Side-chain recognition between a nanobody and an ArsR family regulator

The starting design is a nanobody of 124 residues for which the model finds no reliable position on its target, an ArsR family transcriptional regulator from Corynebacterium matruchotii. All structures and outcomes here are computed, not measured, and real binding may differ.

Target sequence: MEPAILPQPDANDVLLSRILYVLAEPARLYIFTRLVTNGTVSCLDIADELNLHKSTVSHHLKIFREAGLTTTTVVGRDRKVSFRRAELDARFPGLVDALYAGAQLESLRERP

Starting nanobody: QVQLVETGGGLVQPGGSLRLSCTASGFPFSIFAMNWVRQAPGKGLEWLSGISGDGKYTSYADSVKGRFTISRDNAKNTLYLQMNSLQPDDTAVYFCARSKFILSGRGLRRLNYWGQGTQVTVSS

This is the structural model for those sequences.
Amino acid sequence: MEPAILPQPDANDVLLSRILYVLAEPARLYIFTRLVTNGTVSCLDIADELNLHKSTVSHHLKIFREAGLTTTTVVGRDRKVSFRRAELDARFPGLVDALYAGAQLESLRERP
Amino acid sequence: QVQLVETGGGLVQPGGSLRLSCTASGFPFSIFAMNWVRQAPGKGLEWLSGISGDGKYTSYADSVKGRFTISRDNAKNTLYLQMNSLQPDDTAVYFCARSKFILSGRGLRRLNYWGQGTQVTVSS
């Protein structure tokens, strides 16, 4: 089986405003943190973790790919969704780490 | 299924120390903020401390700041609470609890899974 990469934007065409729009949705913010920590995600694992249908998660992952955040590689029947960390760090230095830190702070219970 | 199990409670003299552990299973531990909450006899629940999924960010209630230290070991799926300078009014059942990832509600309602608790008794 030859691997195939699904269509994605060139790294130089990735827009900050599109990234921010994508990550404003809570399920996608979750997927982002999984991509930062693990480098890859599976649609089945995310669907199970969020109690969502696979088709809903597949739609979210398509949004990530079209925004330029991930690469989807197809090998036979398998799809591997991997984070374009190095390319994003090169184009937007410090952005991924700042967004990840913000997501972590948002999940903490702040003092009353 | 999500499971949180606290251990390490017991009887300790005033001024003493204890380290509580909470072992987690059934979810990707490293991406969820975790919390310690206690309930003293006849009292309501009191949030004590929280720690981010990666362990880099912590927060403490004023009542325990400086005496208690929250930490986590993501390789062992374990949350810790180091409690120093314990006093009789620290006597309580101590619970670990997981924050919702999609935060909704206020206060303790932002916590969606709880352990069974472990008893800490500070008495001479």

Residues are numbered sequentially along each chain, not by an antibody convention. The nanobody's three variable loops are CDR1, CDR2 and CDR3. Each candidate makes one replacement in the best design so far and is compared with that design.

1. Binder Tyr57 to Met exchanges an aromatic ring in CDR2 for a flexible, nonpolar chain. With the starting complex unsettled, the tyrosine has no assignable partners. Predicted binding is weaker, and the starting design is kept. The candidate has no reliable position either, so contacts cannot explain the loss.

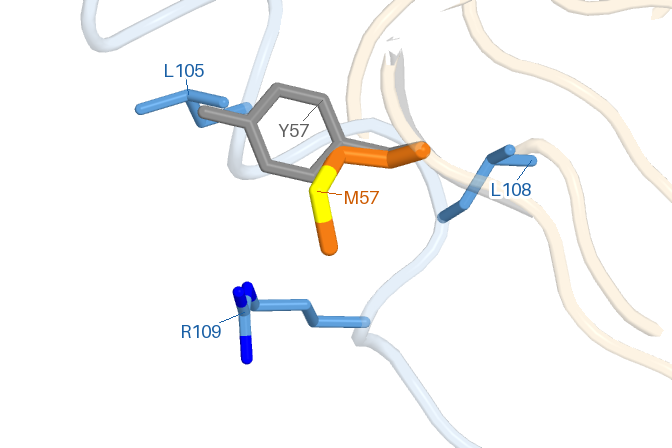
Binder Tyr57 to Met, with the old binder laid onto the new pose, showing the old side chain in gray, the new one in orange and target Leu105, Leu108 and Arg109 in blue. The close-ups each come from a single predicted structure, whose polar contacts are dashed; the description keeps to bonds found in a majority of the models.

2. Binder Ile102 to Leu moves the branch point of a CDR3 side chain whose contacts are undefined, without changing its size. The candidate underperforms in silico. Its placement remains uncertain, although the result suggests that shape matters here as well as hydrophobicity.

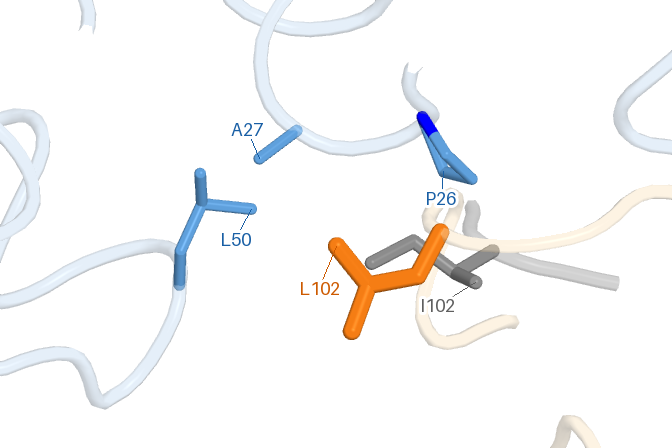
Binder Ile102 to Leu, with target Pro26, Ala27 and Leu50.

3. Binder Tyr57 to Asp puts a short, acidic side chain in place of the CDR2 ring, which still has no defined partners. The replacement is predicted to impair binding. No dependable complex emerges, but since methionine also falls short, the loss of the ring may matter more than the added charge.

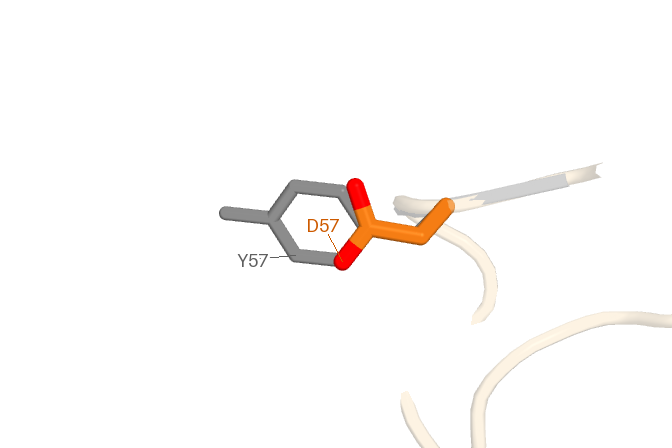
Binder Tyr57 to Asp, with the old binder laid onto the new pose and no target residue near enough to be drawn.

4. Binder Leu103 to Glu brings a negative charge to a nonpolar CDR3 position with no established contacts. The result is a predicted loss. The model again cannot place the nanobody with confidence, which leaves the structural cause open.

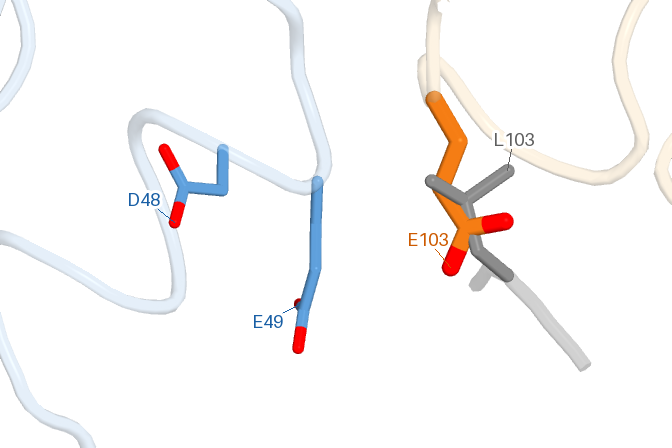
Binder Leu103 to Glu, with the old binder laid onto the new pose, beside target Asp48 and Glu49.

5. Binder Phe101 to Pro replaces a large aromatic residue in CDR3, its partners unknown, with a small ring that closes onto the backbone. Predicted binding is stronger, and this becomes the best design so far. The nanobody now takes a defined position, with Pro101 against Tyr30 and Leu50, both in target helices. Proline probably restrains the loop while offering a compact nonpolar surface to these side chains.

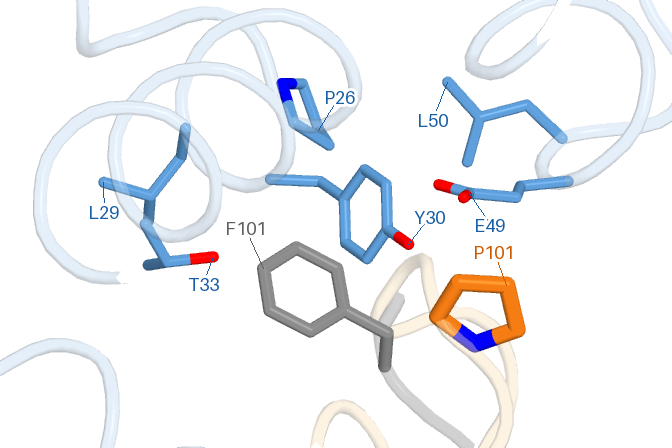
Binder Phe101 to Pro, with target Pro26, Leu29, Tyr30, Thr33, Glu49 and Leu50.

6. Binder Asp54 to Trp enlarges a CDR2 residue that forms a hydrogen bond with target Tyr100. By the model, this candidate is far less likely to bind, and the defined arrangement is lost. The bulky indole probably cannot be accommodated where a small polar residue meets the target helix.

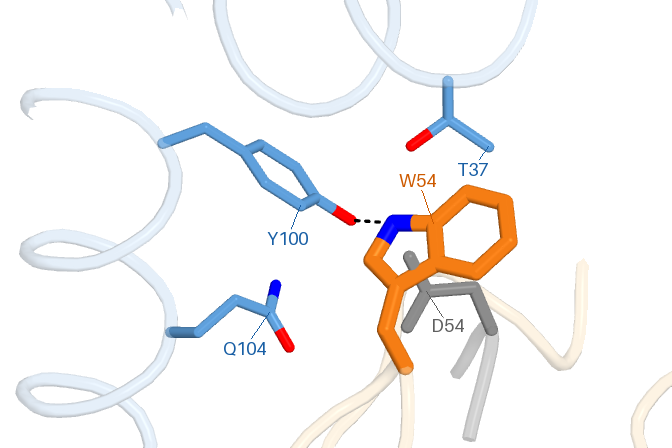
Binder Asp54 to Trp, with target Thr37, Tyr100 and Gln104.

7. Binder Pro101 to Lys substitutes a long, positively charged chain for the ring that rests on target Tyr30 and Leu50. A large predicted loss follows, and the nanobody can no longer be placed reliably. Lysine frees the backbone and brings charge to a largely nonpolar patch, and either change could be responsible.

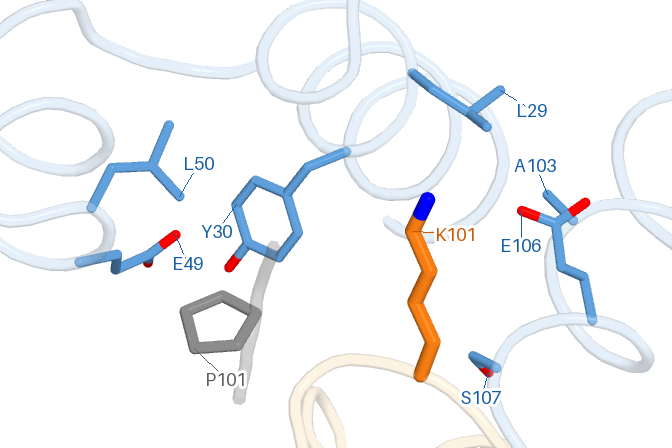
Binder Pro101 to Lys, with the variant laid onto the earlier design's pose, among target residues including Tyr30, Glu49 and Leu50.

8. Binder Ser52 to Arg alters a CDR2 residue that only grazes target Gln104 and Leu108. Predicted binding is much weaker, with no settled complex. Light contact need not mean spare room, and the serine may occupy a space too narrow for arginine.

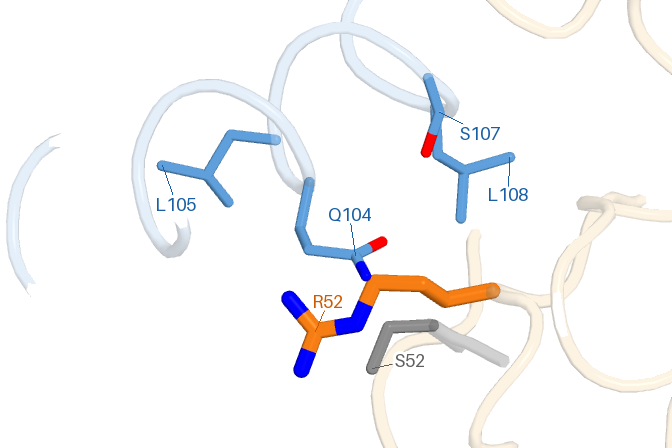
Binder Ser52 to Arg, with target Gln104, Leu105, Ser107 and Leu108.

9. Binder Tyr57 to Val shortens a side chain that now lies across target Tyr100, Ala101, Gln104 and Leu105. The candidate underperforms in silico, and its position becomes uncertain. A broad ring can plausibly cover neighboring turns of this helix in a way that valine cannot, a reading consistent with the losses for methionine and aspartate.

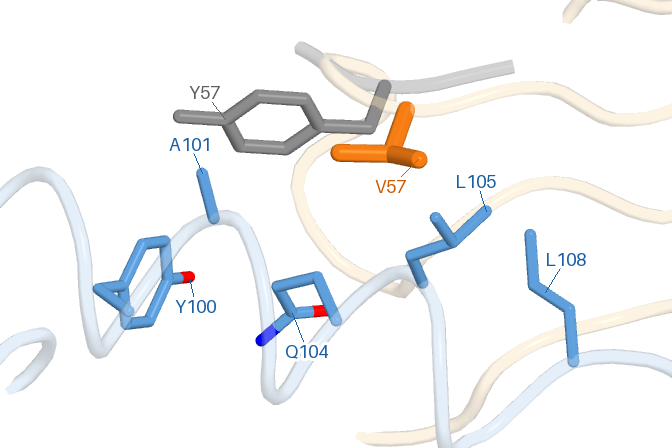
Binder Tyr57 to Val, with target Tyr100, Ala101, Gln104, Leu105 and Leu108.

10. Binder Pro101 to Gly removes the side chain that meets target Tyr30 and Leu50. This is predicted to impair binding severely, and the complex loses its definition. Glycine adds neither bulk nor charge, so those alone cannot account for the pattern at this position. Proline's advantage over phenylalanine, lysine and glycine more likely comes from rigidity combined with a close fit.

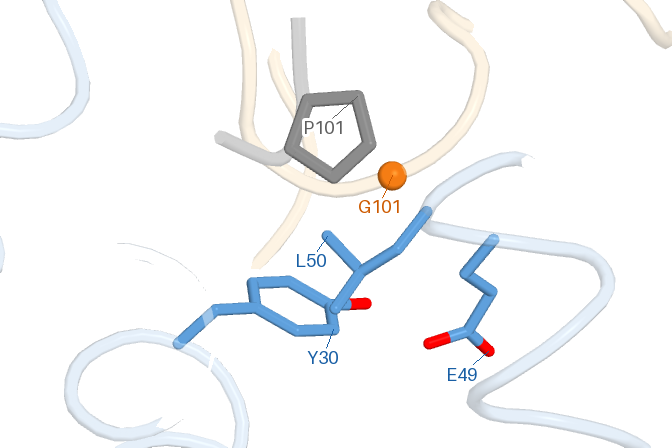
Binder Pro101 to Gly, with target Tyr30, Glu49 and Leu50.

11. Binder Ile31 to Asn places an amide in CDR1, where isoleucine brushes target Tyr30, Arg34 and Glu49. There is a predicted gain, and Asn31 is carried forward with Pro101. The asparagine settles against target Arg34 and binder Pro28 gains contact with target Glu49, while binder Trp47 leaves target Glu110. The benefit may come from a shift in how the loop sits rather than from the amide itself.

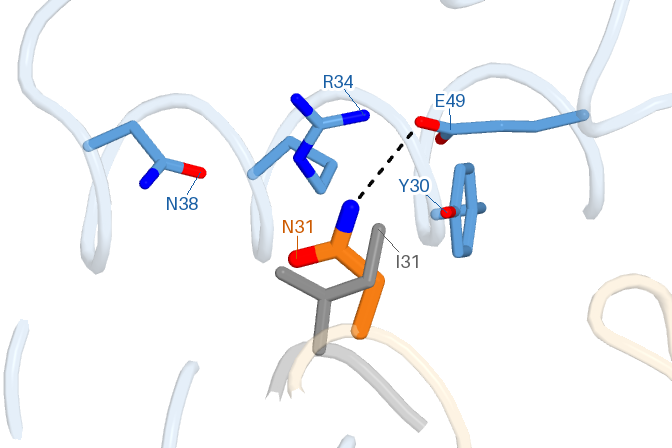
Binder Ile31 to Asn, with target Tyr30, Arg34, Asn38 and Glu49.

12. Binder Ser52 to Leu introduces a branched, nonpolar side chain where serine now lies against target Gln104. The candidate underperforms by a wide margin in silico and has no dependable placement. Since both leucine and arginine are costly here, size is the likelier common cause, though loss of the hydroxyl may contribute.

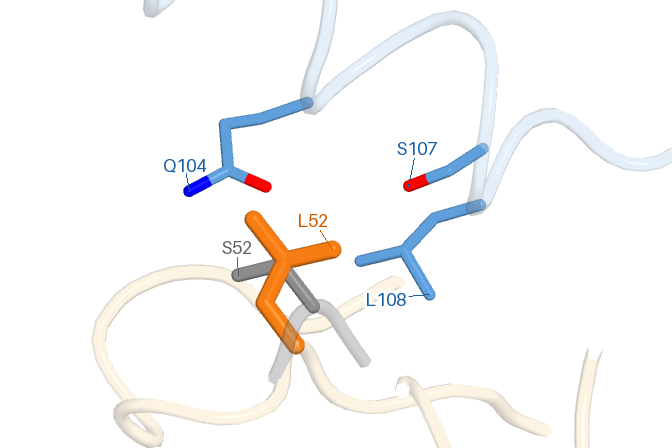
Binder Ser52 to Leu, with target Gln104, Ser107 and Leu108.

13. Binder Phe32 to Leu trims a CDR1 residue in marginal contact with target Glu49. The candidate outperforms the best design so far in silico and takes its place. Leu32 itself only skims target Tyr30, but binder Ile102 gains packing against target Pro26. The effect therefore seems indirect, with the smaller residue perhaps letting CDR3 sit closer.

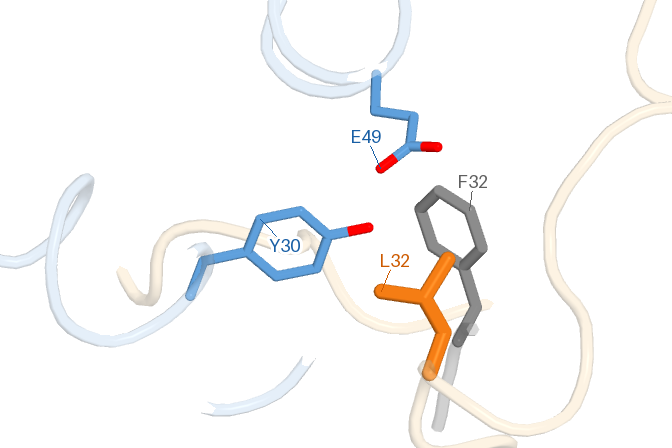
Binder Phe32 to Leu, with target Tyr30 and Glu49.

14. Binder Asn31 to Ile restores the starting residue, now beside Leu32. The asparagine at this stage lies against target Arg34 and Thr37 and forms a hydrogen bond with the latter. Predicted binding is essentially unchanged, and Asn31 stays. Isoleucine meets target Tyr30, Arg34 and Thr37; binder Ala33 gains contact with target Ser107, and binder Leu108 loses target Pro112. Added packing may offset the missing hydrogen bond, and the earlier preference for asparagine appears to depend on the neighboring residue.

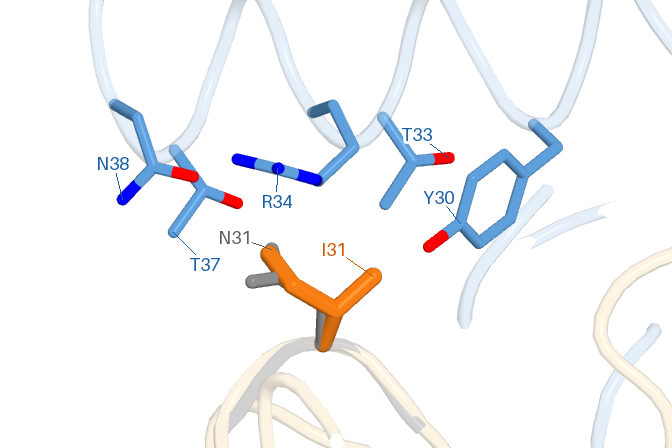
Binder Asn31 to Ile, with target Tyr30, Thr33, Arg34, Thr37 and Asn38.

15. Binder Leu103 to Phe enlarges a CDR3 side chain that rests on target Glu106 and Ser107. By the model, the candidate is about as likely to bind, so leucine is retained. The phenylalanine makes only glancing contact with target Glu110. Leucine's particular packing thus seems dispensable, although the earlier loss with glutamate hints that nonpolar character is useful.

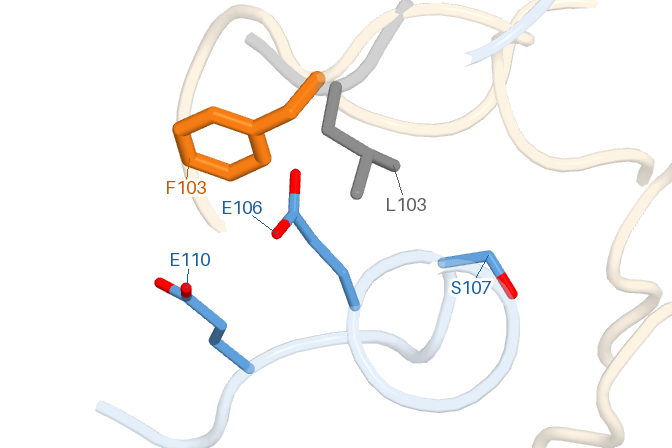
Binder Leu103 to Phe, with target Glu106, Ser107 and Glu110.

16. Binder Ala33 to Ser adds a hydroxyl to a CDR1 residue just within reach of target Ser107 and Leu108. Predicted binding is weaker. The serine forms a hydrogen bond with target Ser107, but binder Trp47 and Leu108 lose their packing on target Pro112, as does binder Asp54 on target Gln104. The new bond may come with a shift that costs more elsewhere than it supplies locally.

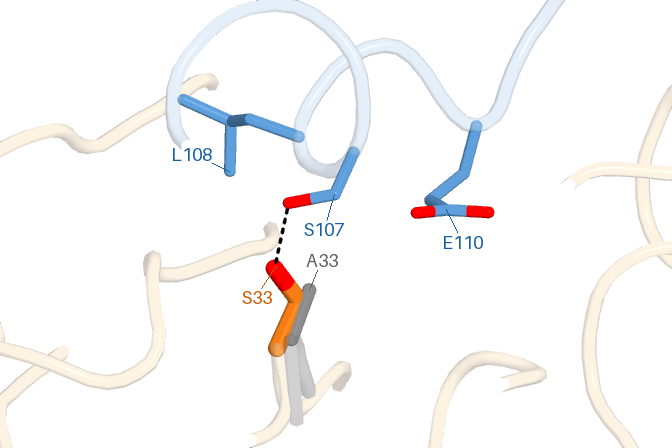
Binder Ala33 to Ser, with target Ser107, Leu108 and Glu110.

17. Binder Gly107 to Val adds a branched side chain where CDR3 passes lightly over target Arg111 and Pro112. The predicted loss is large. Valine makes scant contact with target Arg109 and Glu110, and binder Arg110 gains a hydrogen bond to the backbone of target Arg109. Binder Trp47 and Leu108 again part from target Pro112, and binder Asp54 loses its packing on target Gln104. Glycine may permit a turn or a close approach that valine obstructs.

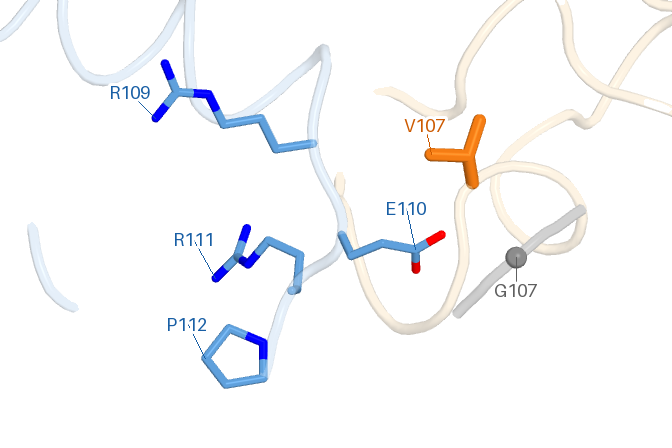
Binder Gly107 to Val, with target Arg109, Glu110, Arg111 and Pro112.

The best design overall is candidate 13, which combines Phe101 to Pro, Ile31 to Asn and Phe32 to Leu. Its predicted binding is much stronger than that of the starting design, and its interface is modelled with moderate confidence.

Final nanobody: QVQLVETGGGLVQPGGSLRLSCTASGFPFSNLAMNWVRQAPGKGLEWLSGISGDGKYTSYADSVKGRFTISRDNAKNTLYLQMNSLQPDDTAVYFCARSKPILSGRGLRRLNYWGQGTQVTVSS

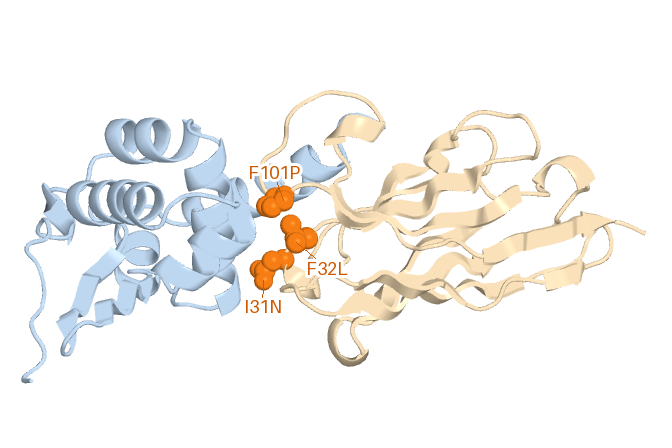
The whole final complex, with the target in pale blue, the binder in pale orange and the side chains that differ from the start as orange spheres.

The predictions favor a binder that engages three parts of this target. The first is the helical surface around target Tyr30 and Leu50, which suits compact nonpolar residues: a rigid proline at binder position 101, and an isoleucine at 102 that meets target Pro26, Ala27 and Leu50. Alongside, binder Pro28 rests on target Glu49 and binder Asn31 on target Arg34 and Thr37. Leucine is preferred to phenylalanine at binder position 32, and with it present, position 31 accepts asparagine or isoleucine.

The second is the helix around target Gln104, which forms hydrogen bonds with the backbone of binder Gly53 and Asp54. Here the model favors small polar residues at binder positions 52 and 54, alanine at 33, and a tyrosine at 57 covering target Gln104 and Leu105. Binder position 103 tolerates leucine or phenylalanine.

The third is the target's terminal loop. Binder Trp47, in the framework, lies against target Arg111 and Pro112, binder Leu108 also meets that proline, and binder Arg110 forms a salt bridge with target Glu110. These binder residues are not varied, so their roles rest on the modelled contacts, but glycine is strongly preferred to valine at nearby binder position 107.

The predictions weigh most heavily against added bulk at binder positions 52, 54 and 107 and against giving up the proline at 101. They also disfavor a new hydrogen bond that comes at the expense of packing across the wider interface.